# Design review: a nanobody against a gammaproteobacterial stress protein

The site on this stress protein from Gammaproteobacteria poses a mixed chemical problem. A helical stretch offers nonpolar side chains interspersed with lysine, glutamine and glutamate, and a loop leads from it to a strand bearing both aromatic and polar groups. A binder has to cover the greasy surfaces without burying charges or hydrogen-bonding groups unpaired.

Target sequence: MIKHVVLLNWKADVTPSQVEAVSAAFDALRQEIPEIVSYTFGPDAGIYRGNADYALIAEFRTEADLQAYVKHPRHQALMAEVTGPIMASFQSIQFKEGG

Starting nanobody: QVQLVESGGGMVQPGGSLRLSCAASGFSPGLDWSSWVRRAPGKGPEWVSTIFPEFDFKSYADSVKGRFTISRDNAKNTLYLQMNSLKPEDTALYYCARMPSNDNGLKGWHWGQGTQVTVSS

Here is the predicted structure of the unmutated complex.
Amino acid sequence: MIKHVVLLNWKADVTPSQVEAVSAAFDALRQEIPEIVSYTFGPDAGIYRGNADYALIAEFRTEADLQAYVKHPRHQALMAEVTGPIMASFQSIQFKEGG
Amino acid sequence: QVQLVESGGGMVQPGGSLRLSCAASGFSPGLDWSSWVRRAPGKGPEWVSTIFPEFDFKSYADSVKGRFTISRDNAKNTLYLQMNSLKPEDTALYYCARMPSNDNGLKGWHWGQGTQVTVSS
């Protein structure tokens, strides 16, 4: 299993309504890409200062499935149409989990 | 300073062709994911195409497949969109967007100001 973790930071003027649209788009994408084993996401809970604004955690069986997800037209459309316009930056990590 | 400057837009009749360019400065050439995104009047952004240098792979929205070709020239640090068989529905402001990493590995999308494409009958 491969865990794909993304931390996103929004532009300064981003509203809660825009963040809700991100979550709705991820919800829809989860159902369109069969390679996704699990897909969990949401805004930072606000417990500590200095955190990223939003996290996405996805799980894939293989590196090939992760690449298929990255290249998928629906994922690219989501990035260009929903997250890209409001995102300031992101960072990601992939780590392997034993079965 | 990251700068993206699009050019090559204009007015064209249906069935015509245009080639858009996006010149980049302040980037390391050729390693970033690069996209064309368009915005029709009164509409939100619409993804058009992405080139993935790591995978030697190009991807297109269904609405443009077979008509548009994305490419890049690393020596000139320039992204292109060849647009053939243009339709009135292709009328939009076309943006390039590129995602370089900074020194700390944080990735960010940078956008140009756009170039206008108008397809009129």

All structures and outcomes here are computed, not measured, with each effect judged by comparing predicted interfaces. Residues are numbered sequentially along each chain, not by an antibody scheme. Each candidate mutates the best nanobody so far, called the incumbent.

At the start, the nanobody's CDR1 and CDR2 loops and framework Trp47 meet the target's helical stretch, while CDR3 runs along the loop and strand.

1. The candidate changes glycine 108 to lysine in CDR3, where the glycine only grazes target Ala88 and Ser89. Predicted affinity is essentially unchanged, and the incumbent stays. The lysine rests against target Ser89, but that added contact appears to be worth little.

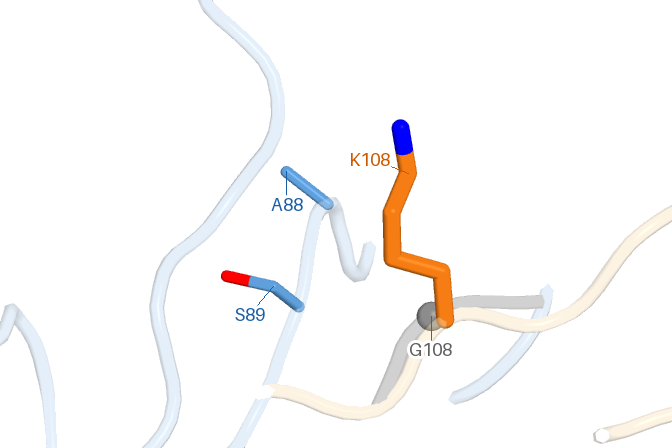
Glycine 108 to lysine beside target Ala88 and Ser89, with the old residue gray, the new one orange and the target's residues blue. The close-ups each come from a single predicted structure, whose polar contacts are dashed; the description keeps to bonds found in a majority of the models.

2. Four mutations come together: phenylalanine 52 to tryptophan, phenylalanine 55 to glycine and aspartate 56 to glycine in CDR2, and lysine 107 to tyrosine in CDR3. Phe52 contacts target Val70, Lys71 and Gln76, Phe55 touches that same lysine, and Asp56 has no steady partner. Lys107 lies against target Phe90, and their backbones share a hydrogen bond. Computed binding goes down, and the set is dropped. Tyr107 keeps both interactions, but Trp52 loses target Gln76 and Gly55 loses contact. These losses, or a looser CDR2 with two new glycines, may be responsible.

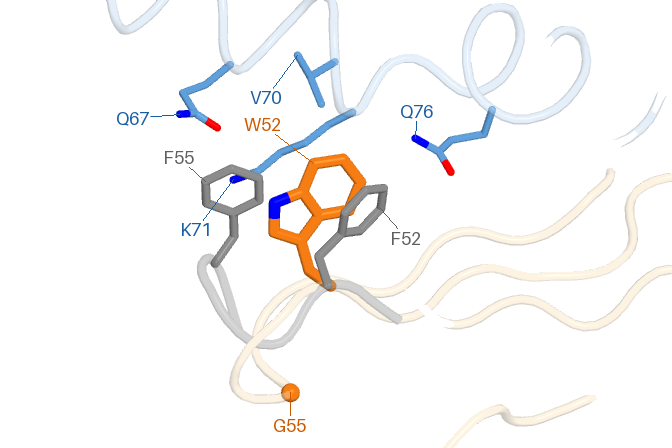
Phenylalanine 52 to tryptophan and phenylalanine 55 to glycine, with target Gln67, Val70, Lys71 and Gln76.

3. Asparagine 104 to serine alters a CDR3 residue whose backbone hydrogen-bonds to target Gln91. The candidate scores far below the incumbent and is discarded. It cannot be placed reliably on the target. Serine has the same backbone groups, so the contacts do not explain the drop.

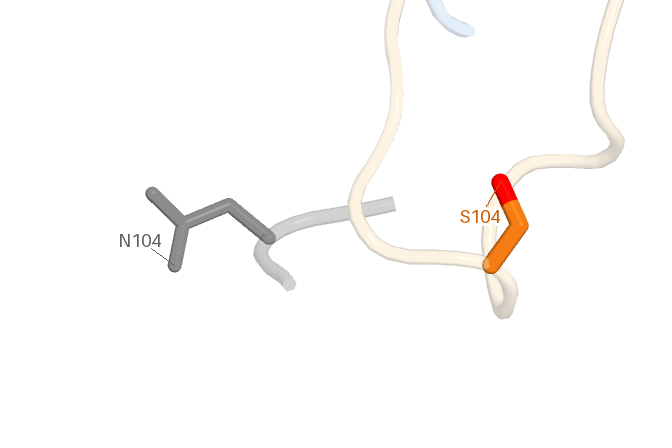
Asparagine 104 to serine, laid onto the incumbent's pose, with no target residue near enough to draw.

4. Methionine 99 to leucine changes a CDR3 side chain that sits against target Phe90. The mutation is predicted to weaken binding, so the incumbent stands. Leucine still reaches Phe90, but binder Lys107 loses both its packing and its backbone bond there. In this sequence context, the branched side chain may shift the rest of the loop.

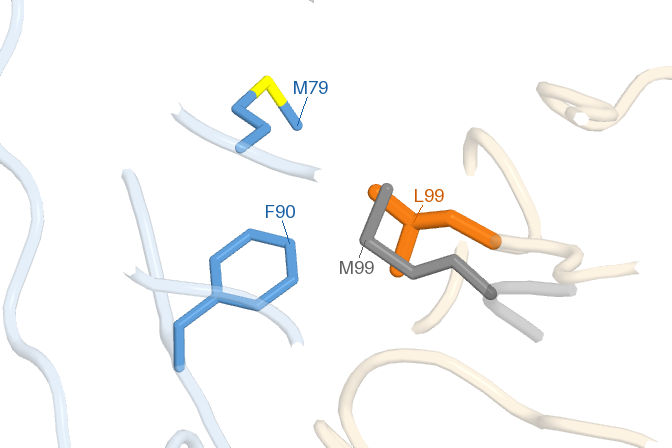
Methionine 99 to leucine, with target Met79 and Phe90.

5. Glycine 108 to arginine replaces the residue that grazes target Ala88 and Ser89. Predicted affinity rises, and this candidate becomes the incumbent. Arg108 packs against target Ser89. Lysine makes the same contact without benefit, so the broad, flat guanidinium group may matter more than positive charge alone.

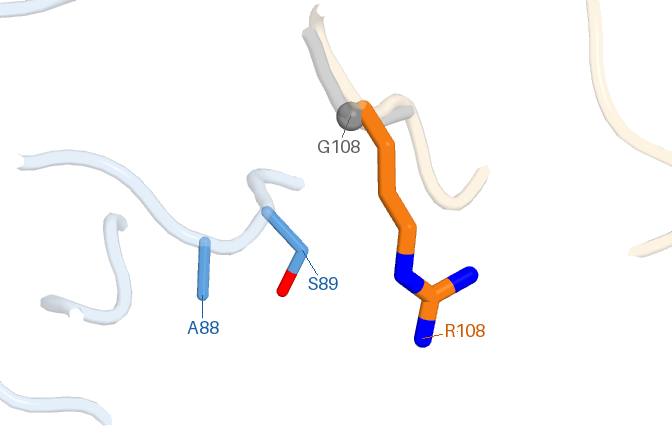
Glycine 108 to arginine, with target Ala88 and Ser89.

6. This candidate combines tryptophan 33 to tyrosine, glutamate 54 to aspartate, phenylalanine 55 to glycine and leucine 106 to isoleucine. In the incumbent, CDR1's Trp33 covers target Val70 and Met79, Glu54 forms a salt bridge with target Lys71, Phe55 has no steady contact, and Leu106 meets target Ser89 and Gln91. Computed binding stays level, and nothing is kept. Tyr33 disengages, Asp54 only brushes the lysine, and Ile106 retains just the glutamine, suggesting that the lost contacts contribute little.

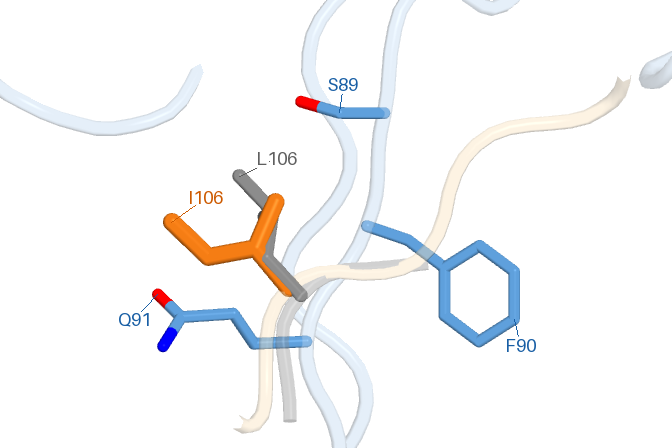
Leucine 106 to isoleucine, with target Ser89, Phe90 and Gln91.

7. The mutations are tryptophan 33 to glutamate, threonine 50 to alanine, phenylalanine 52 to proline and leucine 106 to aspartate. Thr50 hydrogen-bonds to target Gln76, Phe52 contacts target Lys71 and Gln76, and Trp33 and Leu106 cover the helical stretch and strand respectively. Predicted affinity falls steeply, and the incumbent remains. No dependable binding geometry emerges. Acids replacing nonpolar groups, a missing hydroxyl and a proline constraining CDR2 could all contribute.

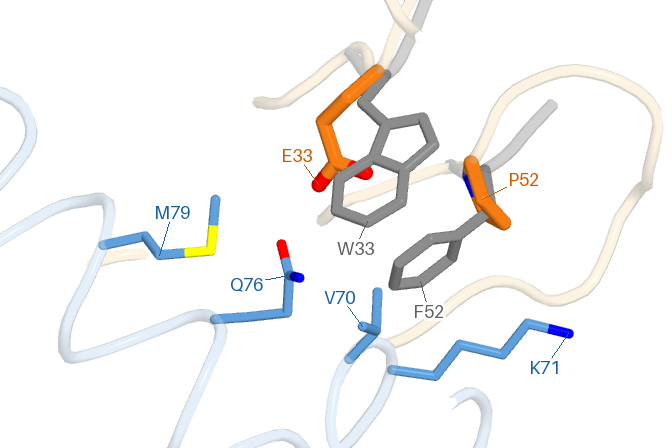
Tryptophan 33 to glutamate and phenylalanine 52 to proline, laid onto the incumbent's pose beside target Val70, Lys71, Gln76 and Met79.

8. Serine 35 to histidine accompanies glutamate 54 to serine, serine 59 to glutamate and lysine 107 to valine. The two original serines skim the helical stretch, Glu54 pairs with target Lys71, and Lys107 holds target Phe90. The candidate scores about even with the incumbent and is not adopted. The salt bridge disappears, Glu59 meets target Pro73, and Val107 keeps the packing and backbone bond, which evidently need no lysine.

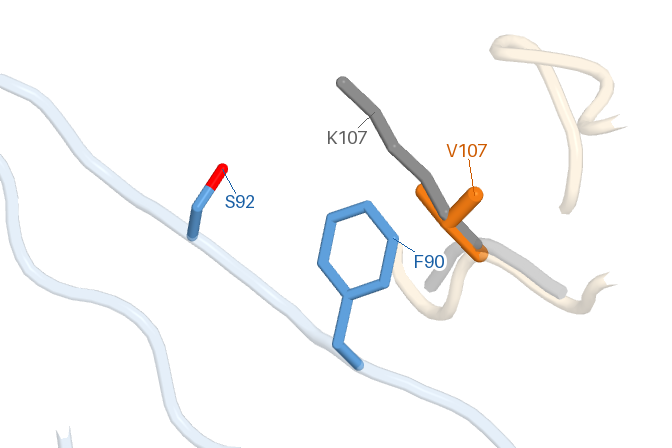
Lysine 107 to valine, with target Phe90 and Ser92.

9. Four aromatic residues change: tryptophan 33 to phenylalanine, phenylalanine 52 to tryptophan, phenylalanine 57 to aspartate and tryptophan 109 to phenylalanine. The first three line the helical stretch, with Phe57 against target Lys71, while Trp109 covers target Met79 and Met87. Predicted affinity holds steady, leaving the incumbent in place. Asp57 forms a salt bridge with the lysine, Trp52 preserves its position's contacts, Phe109 adds target Gly84, and Phe33 loses target Val70. Gains and losses may cancel.

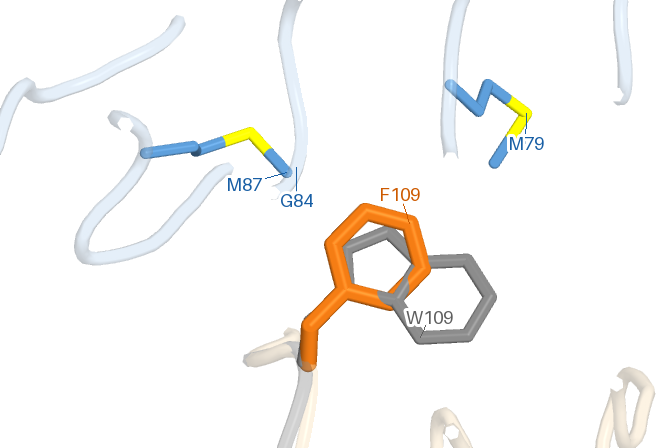
Tryptophan 109 to phenylalanine, with target Met79, Gly84 and Met87.

10. The candidate carries phenylalanine 52 to tyrosine, serine 59 to arginine, glycine 105 to lysine and lysine 107 to proline. Phe52 and Ser59 adjoin target Lys71, Gly105 skims the strand, and Lys107 bonds to the backbone of target Phe90. Computed binding goes down sharply, and the set is rejected. The modelled placement is unreliable. Proline has no amide hydrogen for backbone pairing, and Arg59 may repel the target lysine, but neither cause is isolated.

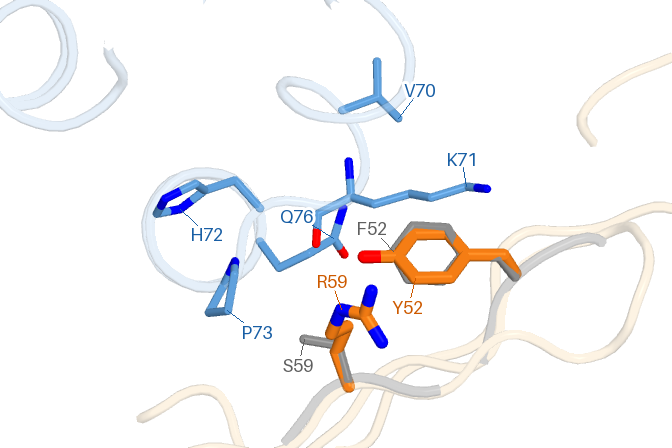
Phenylalanine 52 to tyrosine and serine 59 to arginine, laid onto the incumbent's pose near target Lys71, Pro73 and Gln76.

11. Phenylalanine 57 to aspartate joins methionine 99 to leucine, lysine 107 to tyrosine and tryptophan 109 to leucine. Phe57 touches target Lys71, Met99 and Lys107 touch target Phe90, and Trp109 covers target Met79 and Met87. The combination is predicted to strengthen binding and becomes the incumbent. Asp57 adds a salt bridge to target Lys71, whose backbone gains a hydrogen bond from binder Ser59. Leu109 sits on target Gly84 and Met87. Leu99 and Tyr107 both contact target Phe90, and the backbone bond lost in candidate 4 survives. Charge pairing and a repacked CDR3 plausibly help, though no single mutation can take the credit.

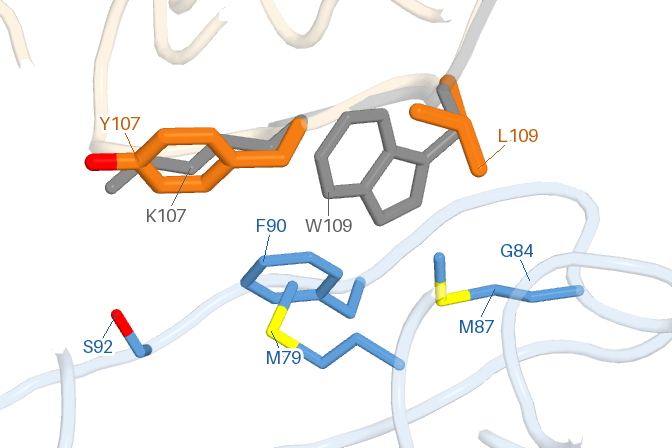
Lysine 107 to tyrosine and tryptophan 109 to leucine, with target Met79, Gly84, Met87 and Phe90.

12. The mutations are phenylalanine 52 to arginine, aspartate 57 to asparagine, tyrosine 107 to lysine and arginine 108 to lysine. Phe52 and Asp57 engage target Lys71, while Tyr107 and Arg108 lie on target Phe90 and Ser89. This candidate scores far below the incumbent and is dropped. Its position on the target is uncertain. Adding a positive charge beside the target lysine while removing its acidic partner is a plausible cause.

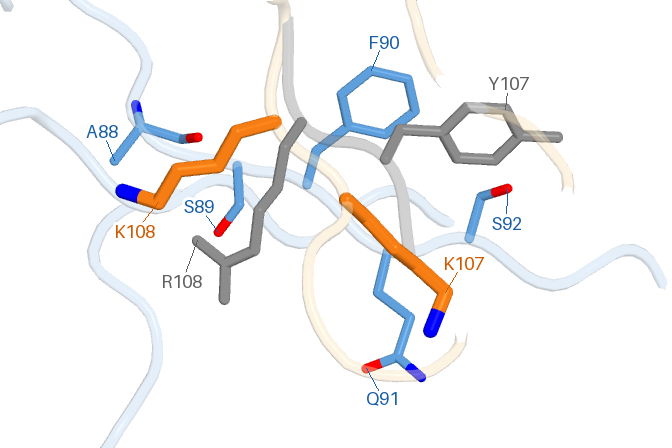
Tyrosine 107 to lysine and arginine 108 to lysine, laid onto the incumbent's pose along target Ala88 to Ser92.

13. Serine 35 to arginine comes with asparagine 104 to arginine, glycine 105 to alanine and leucine 106 to phenylalanine. Ser35 grazes target Gln76, Asn104 and Gly105 now only skim target Gln91, and Leu106 covers target Ser89 and Gln91. Predicted affinity falls, so none is kept. Phe106 retains the leucine's contacts, Arg35 hydrogen-bonds to target Gln76, and binder Leu109 pairs backbones with target Ala88. However, binder Trp33, Val37 and Ser59 lose contacts with target Met79, Ala80 and Lys71 respectively. The added bulk may unseat the nanobody along the helical stretch.

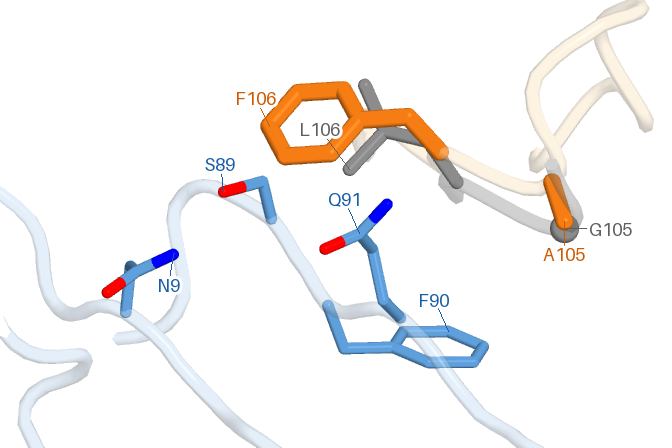
Leucine 106 to phenylalanine and glycine 105 to alanine, with target Asn9, Ser89, Phe90 and Gln91.

14. Leucine 106 to isoleucine, made alone, reshapes the side chain lying on target Ser89 and Gln91. Computed binding hardly moves, and leucine stays. Isoleucine touches the strand only lightly, so close packing here seems dispensable.

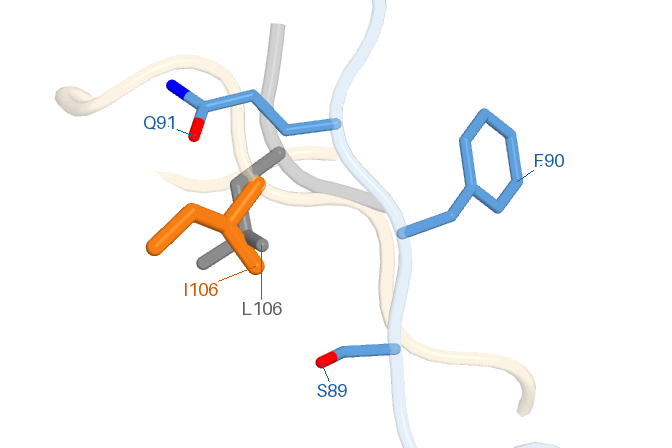
Leucine 106 to isoleucine beside target Ser89, Phe90 and Gln91.

15. This candidate has leucine 31 to tyrosine, glutamate 54 to aspartate, leucine 106 to isoleucine and arginine 108 to threonine. Leu31 has no steady partner, Glu54 now just brushes target Lys71, and Leu106 and Arg108 share target Ser89. It scores level with the incumbent, which is retained. Tyr31 stays unengaged and packing on that serine fades, while Asp54 forms a salt bridge with the lysine and binder Leu109 pairs backbones with target Ala88. These bonds may offset the loss of arginine.

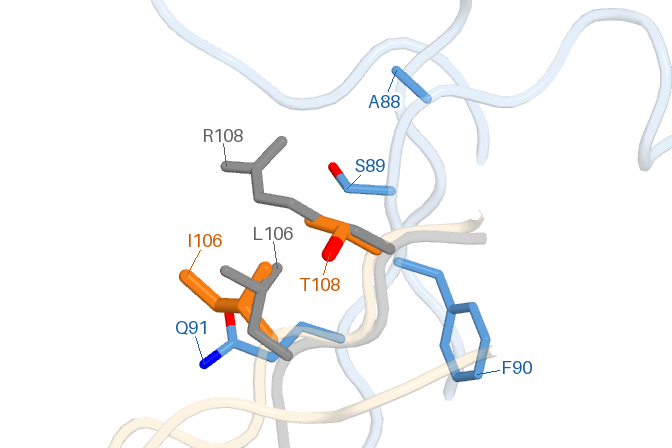
Leucine 106 to isoleucine and arginine 108 to threonine, with target Ala88 to Gln91.

16. Tryptophan 33 to valine shrinks the CDR1 side chain covering target Val70 and Met79. Predicted affinity is about the same, and tryptophan stays. Valine makes no lasting contact, and binder Ser59 loses its bond to target Lys71, so neither interaction appears essential.

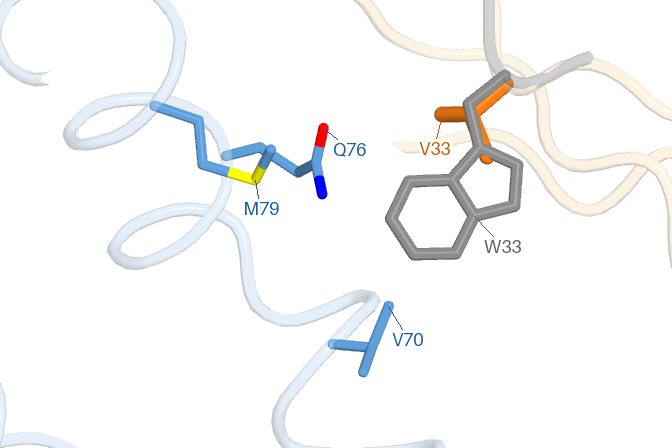
Tryptophan 33 to valine, with target Val70, Gln76 and Met79.

17. Leucine 99 to valine shortens a side chain resting on target Phe90. Computed binding shows no clear change, and the incumbent holds. Valine still reaches the ring, suggesting that a smaller nonpolar group suffices in this version of CDR3.

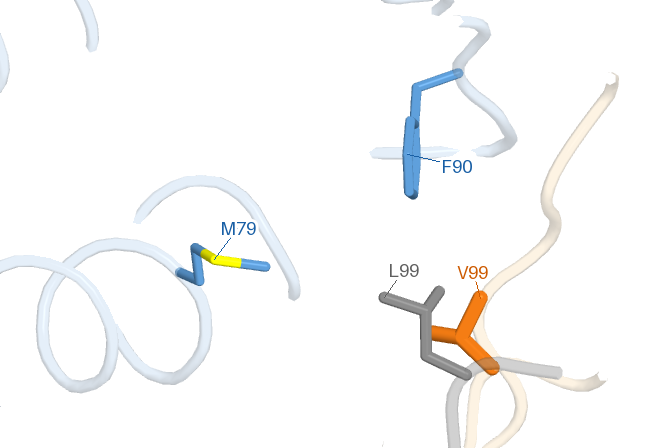
Leucine 99 to valine, with target Met79 and Phe90.

18. Phenylalanine 52 to leucine is combined with aspartate 57 to lysine, arginine 108 to phenylalanine and leucine 109 to lysine. Phe52 and Asp57 engage target Lys71, Arg108 meets target Ser89, and Leu109 covers target Gly84 and Met87. The set is predicted to weaken binding greatly and is discarded. The nanobody shifts: neither new lysine holds a contact, Leu52 loses target Gln76, and Phe108 lands on target Ala80. Likely contributors are repulsion from the target lysine and a charge placed on a nonpolar patch.

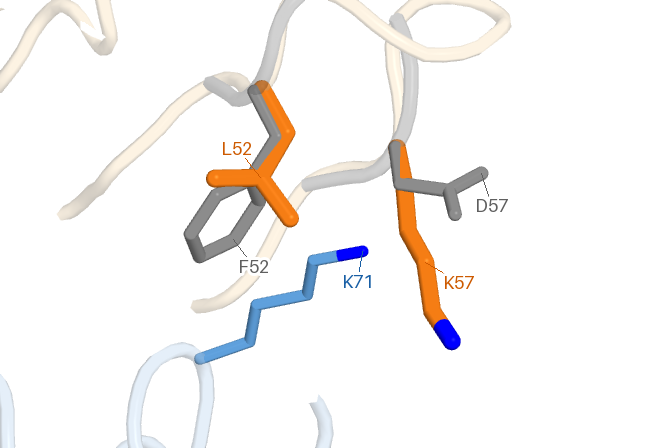
Phenylalanine 52 to leucine and aspartate 57 to lysine near target Lys71, with the incumbent laid onto the new pose.

Candidate 11 is the best design overall and scores above the start, with a confidently predicted interface. It carries glycine 108 to arginine from candidate 5, plus phenylalanine 57 to aspartate, methionine 99 to leucine, lysine 107 to tyrosine and tryptophan 109 to leucine.

Final nanobody: QVQLVESGGGMVQPGGSLRLSCAASGFSPGLDWSSWVRRAPGKGPEWVSTIFPEFDDKSYADSVKGRFTISRDNAKNTLYLQMNSLKPEDTALYYCARLPSNDNGLYRLHWGQGTQVTVSS

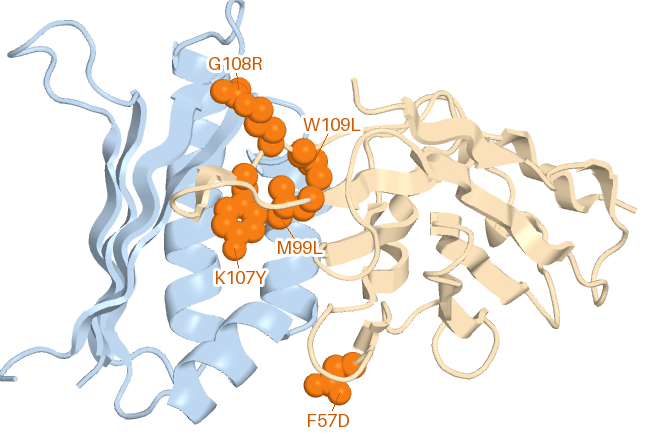
The whole final complex, with the target pale blue, the binder pale orange and side chains that differ from the start as orange spheres.

Along the helical stretch, the predictions favor a binder with phenylalanine at 52 and an acid at 57, both against target Lys71. Binder Thr50 hydrogen-bonds to target Gln76, and framework Trp47 packs broadly from target Pro73 to Glu81, although neither is tested alone.

Along the strand and loop, they favor a backbone bond from binder position 107, tyrosine in the best design, to target Phe90. Around it they favor arginine at 108, the only gain traced to a single mutation, and nonpolar side chains at 99 and 109, with the choice at 99 depending on context. Binder positions 33 and 106 tolerate some other nonpolar residues.

The changes to avoid are serine at binder position 104 and, on the weaker evidence of combined mutations, positive charges near target Lys71, proline at binder 52 or 107, and charged replacements at binder 33, 106 or 109.